# Mutating a minibinder against a Bacillaceae universal stress protein

The target is a universal stress protein from Bacillaceae.

Target sequence: MSLKYQNILIGIDGSSEAEWALKKAIDVAKRNDATLVITHVIDTLSFAITETYDTAPALDKAKEYALSLLEKYKVQAKENGLSNVVIEVEYGSPKTFMTKKMISKYEIDLVVCGATGMTALERFMLGSVSSYITRHAPCDVLVVRTPEK

Starting binder: GIRELMRRVRRRIRRLHREGELDDDDVRKLYLLFKKFLRMLRDMEDDPDLAYRYIMNDLIIAMPDDEEMQEIVREGLEEEVRRMRRRGGRRR

Computed backbone of the complex, before any changes:
């Protein structure tokens, strides 16, 4: 049994914290010769509460943008020497996807997430999704803190 | 009616919150979603079938794994749409 990670999952939500966490995830994946699964889960509850009564066109555009962004990150990871990179965009609950669906699909043994801090109080607490992941993921979780600057 | 539908919806939201399935932010967003649904029913009273489709699409998008909530809302909306169709027959 290897103590190295084999399949690493990172969720990108478009924040600078998540992008910083991606840099760490790439480095960890390289050191472990692991597959890196880069995912973006479009939070559909947040989309549904908009004032637009027909949300389908906006979701389609969000998916197109997310795929374009993740393709860029895939190229970035490969240019940094990581050979096994997968991208995936999904609709749904980030909490469910990051702790159940993606873990089962790719046999994830490490989840990488950013600590999201909006205020001083939030800097002592994880963001909603990151907190859920640390409590409910059935595998190791690495919480990456963005450098202050 | 709409009152009974919303009573069932609020009851389920509170249960999911007590069970830890929804955090405070999730609850806030769900109440906003259902306020939007009530506004859609009012704003689209002349096309209740379209209102039904948009509401159910948004609900399934927002709560894809909650079949109980989907059924609660489907049942209440189907009753309300039937009522709105009967009112629409008077426009002639």
């Amino acid at each position: 049994m290897s103590l190295k990670y084999q399949n690493i999952l990172i969720g990108i939500d478009g924040s600078s914290e998540a992008e910083w966490a991606l840099k760490k995830a790439i480095d960890v994946a390289k050191r472990n010769d692991a597959t890196l699964v880069i995912t973006h889960v479009i939070d559909t509850l947040s989309f549904a509460i908009t004032e637009t009564y027909d949300t389908a066109p906006a979701l389609d555009k969000a998916k197109e943008y997310a795929l374009s962004l993740l393709e860029k990150y895939k190229v970035q990871a490969k240019e940094n020497g990581l050979s096994n990179v997968v991208i995936e965009v999904e609709y749904g609950s980030p909490k469910t996807f990051m702790t159940k669906k993606m873990i089962s699909k790719y046999e994830i043994d490490l989840v990488v997430c950013g600590a999201t801090g909006m205020t001083a109080l939030e800097r002592f607490m994880l963001g909603s999704v990151s907190s859920y992941i640390t409590r409910h993921a059935p595998c190791d979780v690495l919480v990456v803190r963005t450098p202050e600057k | 009616g709409i009152r009974e539908l919303m009573r069932r919806v609020r009851r389920r939201i509170r249960r999911l919150h007590r069970e830890g399935e929804l955090d405070d932010d999730d609850v806030r967003k769900l109440y906003l979603l259902f306020k939007k649904f009530l506004r859609m029913l009012r704003d689209m009273e002349d096309d209740p079938d379209l209102a039904y489709r948009y509401i159910m699409n948004d609900l399934i998008i927002a709560m894809p794994d909650d079949e109980e909530m989907q059924e609660i809302v489907r049942e209440g909306l189907e009753e309300e749409v039937r009522r709105m169709r009967r009112r629409g027959g008077r426009r002639r």

All structures and binding changes described here come from computer predictions, with nothing measured at the bench.

## 1. What happens with Asp23 to Glu, Asp43 to Trp and Asp58 to Asn?

In the starting binder, Asp23 forms a salt bridge with target Lys95 and a hydrogen bond to target Ser128. Binder Asp43 and Asp58 hydrogen-bond to target Tyr53 and Thr55, respectively.

Predicted binding is far weaker, so the start remains the working design. The mutant cannot be placed reliably on the target, and no single mutation can be blamed.

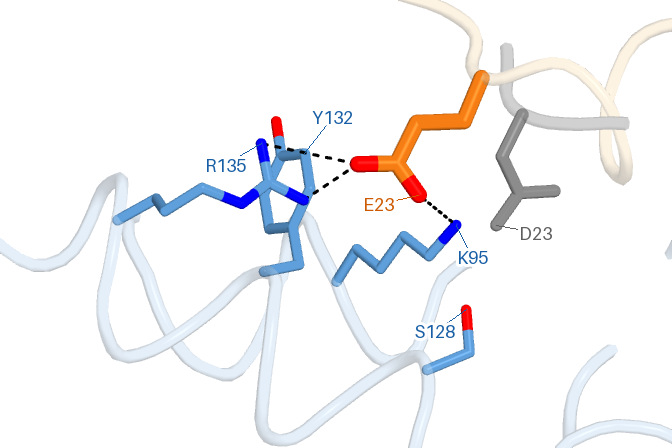
Asp23 to Glu, with the old side chain gray, the new one orange, and target Lys95, Ser128, Tyr132 and Arg135 blue. These views use one predicted model apiece and draw its polar contacts as dashes; a bond that most other predictions lack is treated as absent in the text.

## 2. What do Asp23 to Trp, Lys36 to Leu and Tyr54 to Arg do?

Binder Asp23 pairs with target Lys95, while Lys36 hydrogen-bonds to the target backbone at Ala48, Thr50 and Thr52. Both Lys36 and Tyr54 rest against target Tyr53.

The combination is computed to be unfavorable and is dropped. No dependable binding arrangement emerges. Removing two polar anchors may contribute, but the three effects cannot be separated.

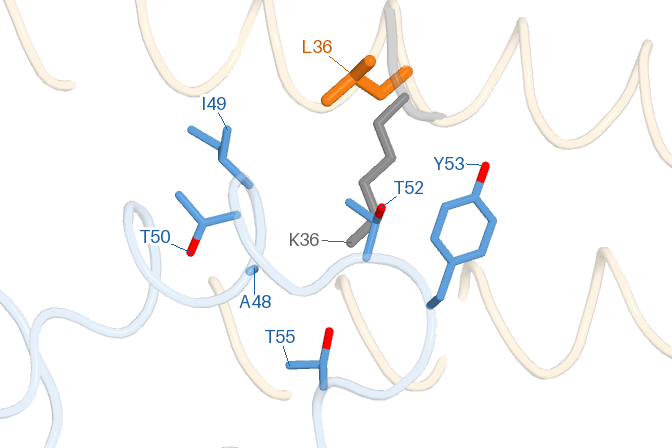
Lys36 to Leu, with target Ala48, Ile49, Thr50, Thr52, Tyr53 and Thr55.

## 3. How does Asp23 to Glu fare alone?

This mutation adds one methylene to the binder acid that meets target Lys95 and Ser128.

Predicted binding is essentially unchanged, and Asp23 stays. Glu23 keeps the salt bridge and trades the Ser128 bond for contact with target Tyr132, while binder Arg39 loses its bridge to target Glu51. Either acid seems to serve, so this mutation alone does not explain the first mutant.

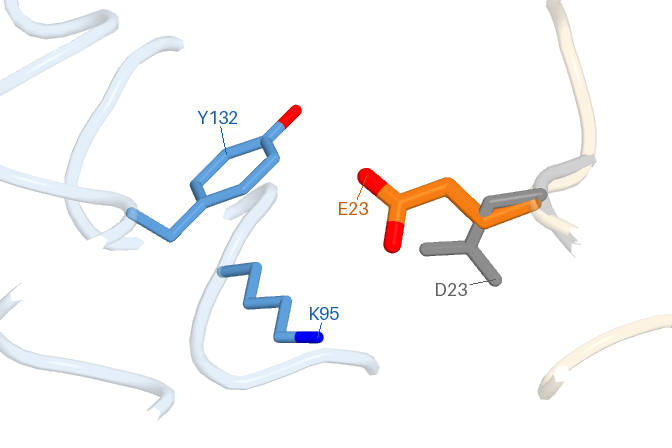
Asp23 to Glu near target Lys95 and Tyr132, with the old binder overlaid on the new pose.

## 4. What does Asp58 to Glu do?

Asp58, in the binder's third helix, hydrogen-bonds to target Thr55.

The mutant is expected to be a stronger binder and becomes the working design. Glu58 lies against target Tyr53, Asp54 and Thr55, bonding to both the side chain and backbone of Thr55. Its longer reach appears to outweigh the nearby negative charge of Asp54 and the loss of binder Tyr54's contact with that residue.

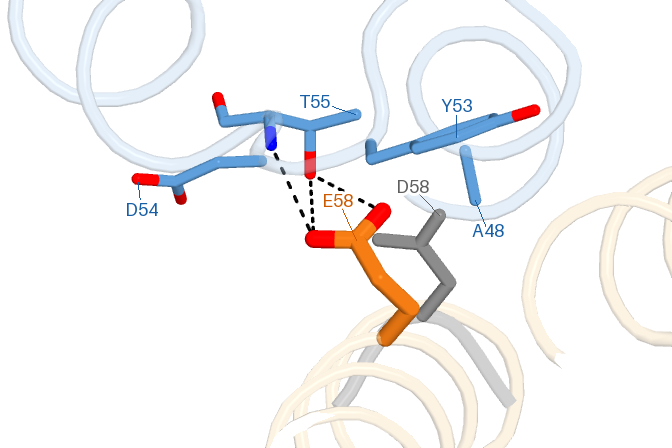
Asp58 to Glu, with target Ala48, Tyr53, Asp54 and Thr55.

## 5. What follows from Ile61 to Gly?

Binder Ile61, also in the third helix, nestles against target Thr44 and Leu59, and its backbone hydrogen-bonds to Thr44.

The mutation is computed to be strongly unfavorable, so Ile61 stays. The model finds no trustworthy placement for this mutant. Glycine removes the hydrophobic side chain and tends to loosen helices, and either effect could matter.

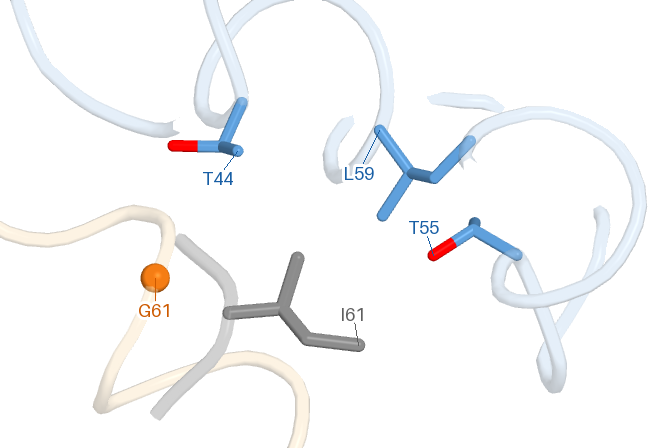
Ile61 to Gly, with target Thr44, Thr55 and Leu59.

## 6. How does Leu32 to Asn fare?

Leu32, in the binder's second helix, makes a hydrophobic contact with target Ile49.

Predicted binding is weaker, and Leu32 is retained. Asn32 has no lasting contact with the target, probably because a polar amide is a poor partner for isoleucine.

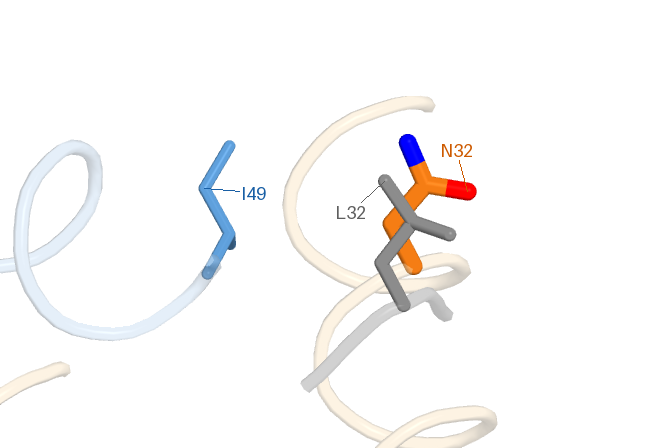
Leu32 to Asn beside target Ile49.

## 7. What happens with Val9 to Ala, Tyr54 to Lys and Asn57 to Lys?

Binder Tyr54 touches target Tyr53. Val9, in the first helix, and Asn57, in the third, have no consistent target partner.

Together the mutations are computed to be favorable, and all three enter the working design. Lys57 forms a salt bridge with target Asp54, while Ala9 and Lys54 make no sustained contact. The bridge is a plausible cause, especially with binder Glu58 close to the same acid, but no mutant isolates it.

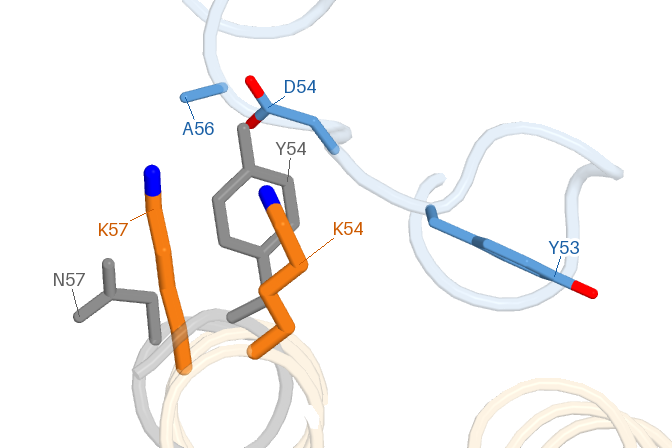
Asn57 to Lys and Tyr54 to Lys, with target Tyr53, Asp54 and Ala56.

## 8. What does Leu30 to Glu do?

Leu30, in the binder's second helix, leans on target Leu45.

Predicted binding is stronger, and Glu30 is carried forward. It only grazes Leu45, which now gains a contact with binder Leu33. A small repacking may help, though the contacts do not clearly explain the gain.

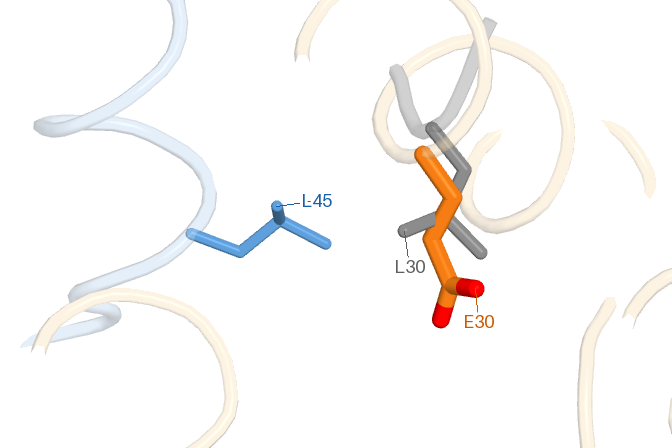
Leu30 to Glu beside target Leu45.

## 9. What follows from Lys36 to Gln?

In the working design, Lys36 hydrogen-bonds to the target backbone at Ala48 and Thr52 and lies along target Tyr53.

This mutant is expected to be a much weaker binder and is set aside. Gln36 still touches Tyr53 and bonds to the backbone of target Ala48 and Glu51, and binder Leu33 gains contact with target Ile49. With so much contact retained, the loss may reflect how well lysine's charge and reach suit the carbonyls where the target helix ends.

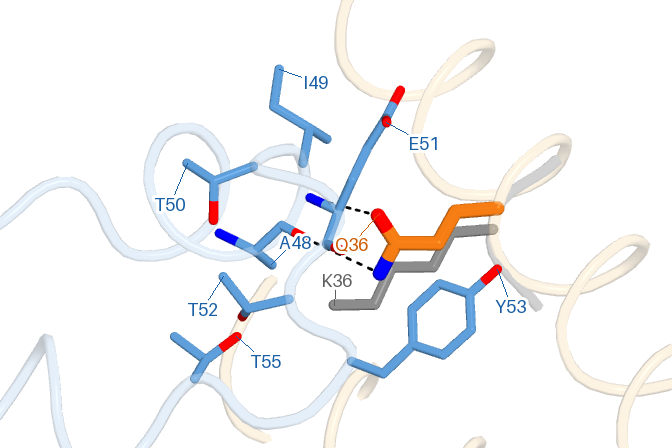
Lys36 to Gln, with target Ala48 through Tyr53 and Thr55.

## 10. What do Leu32 to Met, Met44 to Leu and Glu58 to Gln do?

Binder Leu32 touches target Ile49, and Met44 touches target Tyr53. Binder Glu58 spans target Tyr53 to Thr55.

The set is computed to be unfavorable, and none of it is kept. Met32 still meets Ile49, but Leu44 loses contact and Gln58 retains only the bond to the Thr55 side chain. Binder Arg39 and Ile61 also part from target Glu51 and Thr55, respectively. A looser hold on this stretch is a likely cause, though the mutations are not tested separately.

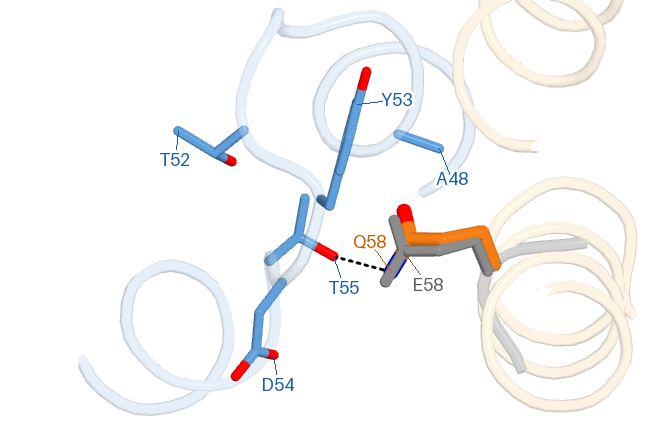
Glu58 to Gln, with target Ala48 and Thr52 through Thr55.

## 11. How does Asp26 to Val fare?

Asp26, early in the binder's second helix, forms a salt bridge with target Lys95.

Predicted binding is far weaker, so Asp26 stays. Val26 cannot pair with lysine and merely brushes target Leu45. Other links disappear too: binder Glu21 to target Tyr132, binder Asp23 to target Ser128, and binder Lys29 to target Asp43. This suggests that Asp26 helps position a wider polar network.

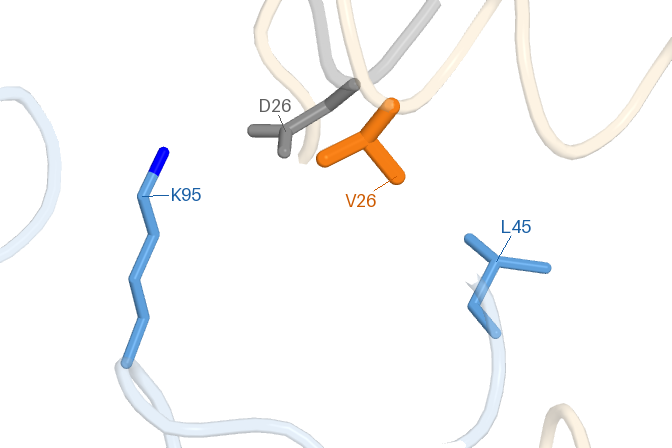
Asp26 to Val, with target Leu45 and Lys95.

## 12. What does Glu58 to Asn do?

Binder Glu58 contacts target Tyr53 and Asp54 and hydrogen-bonds to target Thr55.

A weaker binder is expected, and the working design keeps Glu58. Asn58 bonds only to the Tyr53 backbone, and binder Arg39 and Ile61 again lose target Glu51 and Thr55, despite contacts gained in the second helix. Aspartate also trails glutamate here, so length probably matters, and charge may as well.

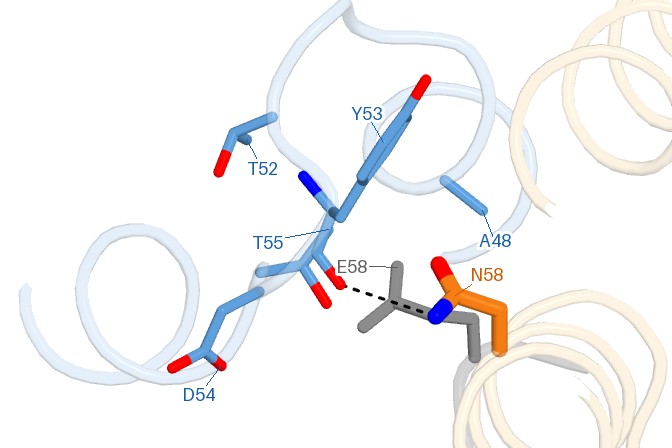
Glu58 to Asn, with target Ala48 and Thr52 through Thr55.

## 13. What follows from Asp43 to Ser?

Binder Asp43, late in the second helix, sits against target Tyr53 and hydrogen-bonds to it.

Predicted binding is about the same, and Asp43 stays. Ser43 has no regular target contact. Binder Lys36 loses Tyr53 but gains a bond to the backbone of target Glu51, while binder Leu33 and Arg39 lose their links to target Ala48 and Glu51. The Asp43 bond and the Arg39 bridge therefore seem dispensable.

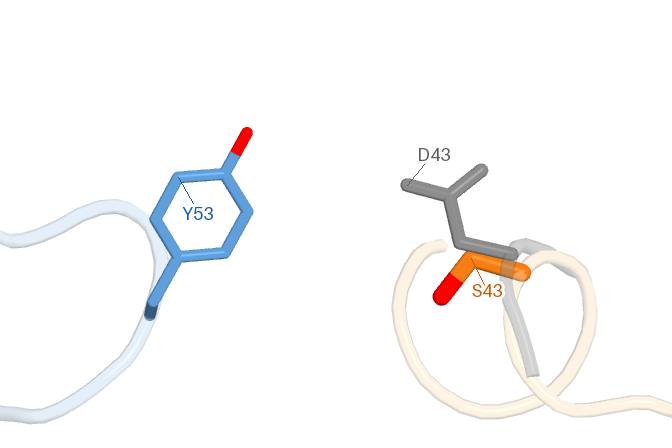
Asp43 to Ser beside target Tyr53.

## 14. How does Leu33 to Ile fare?

Leu33, in the binder's second helix, fits against target Leu45 and Ala48.

The swap is computed to be unfavorable and is not adopted. Ile33 keeps both partners and adds target Ile49, and binder Glu30 settles against Leu45, but binder Lys29 loses its salt bridge with target Asp43. Branching nearer the backbone may shift the fit at a cost that the extra contacts do not repay.

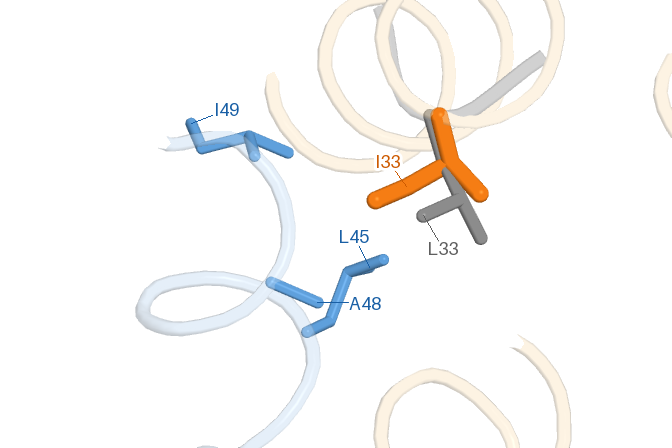
Leu33 to Ile, with target Leu45, Ala48 and Ile49.

## 15. What happens with Glu21 to Gly, Lys36 to Arg and Lys57 to Arg?

Glu21, in a binder loop, hydrogen-bonds to target Tyr132. Binder Lys36 engages target Tyr53 and the backbone of Ala48 and Thr52, and binder Lys57 pairs with target Asp54.

Predicted binding is much weaker, leaving the working design as it is. Gly21 hardly reaches the target, and Arg57 loses the salt bridge. Arg36 keeps the backbone bonds and adds one to target Glu51, but leaves Tyr53. Arginine may fit these sites poorly despite its matching charge, although the glycine could also be responsible.

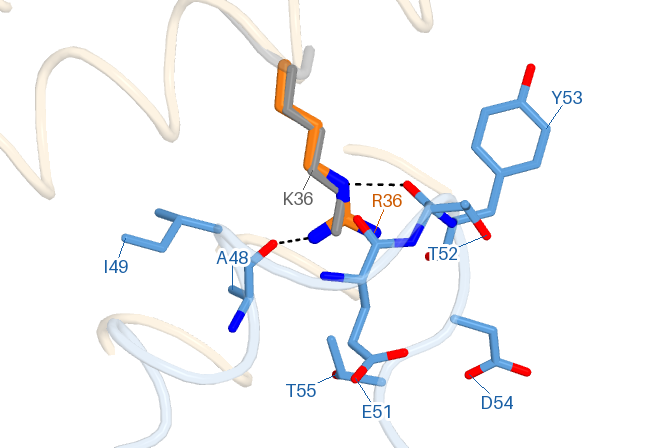
Lys36 to Arg, with target Ala48, Ile49 and Glu51 through Thr55.

## What does this target want from a binder?

The best design comes from mutant 8 and carries Val9 to Ala, Leu30 to Glu, Tyr54 to Lys, Asn57 to Lys and Asp58 to Glu. It is expected to be a far stronger binder than the start, and its interface is modelled with confidence.

Final binder: GIRELMRRARRRIRRLHREGELDDDDVRKEYLLFKKFLRMLRDMEDDPDLAYRKIMKELIIAMPDDEEMQEIVREGLEEEVRRMRRRGGRRR

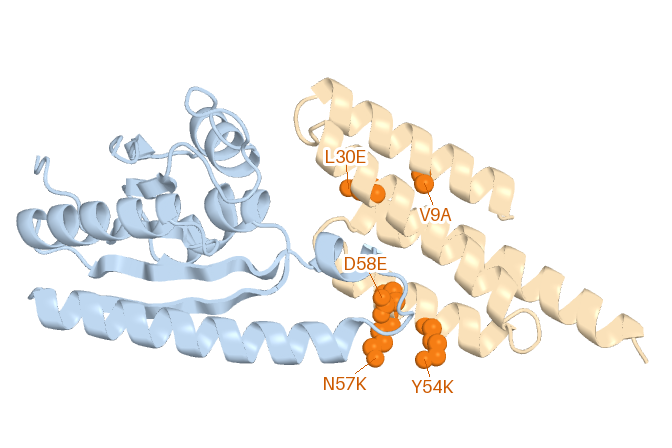
The final complex, with the target pale blue, the binder pale orange and the side chains that differ from the start as orange spheres.

Along the target stretch from Ala48 to Thr55, the predictions favor lysine at binder position 36 to meet the backbone and glutamate at 58 to reach Thr55. Lysine at 57, facing target Asp54, is supported only as part of a combination. Opposite target Lys95 they favor acids, with aspartate at 26 and either aspartate or glutamate at 23.

Around target Thr44, Leu45, Ala48 and Ile49, they favor the binder's hydrophobic Leu32, Leu33 and Ile61, although nearby position 30 does better with glutamate than leucine. Binder position 43 tolerates serine.

The predictions argue most strongly against valine at 26, glutamine at 36 and glycine at 61, each of which removes a charge or a packing side chain. They also disfavor asparagine at 32 or 58, and even the conservative change to isoleucine at 33.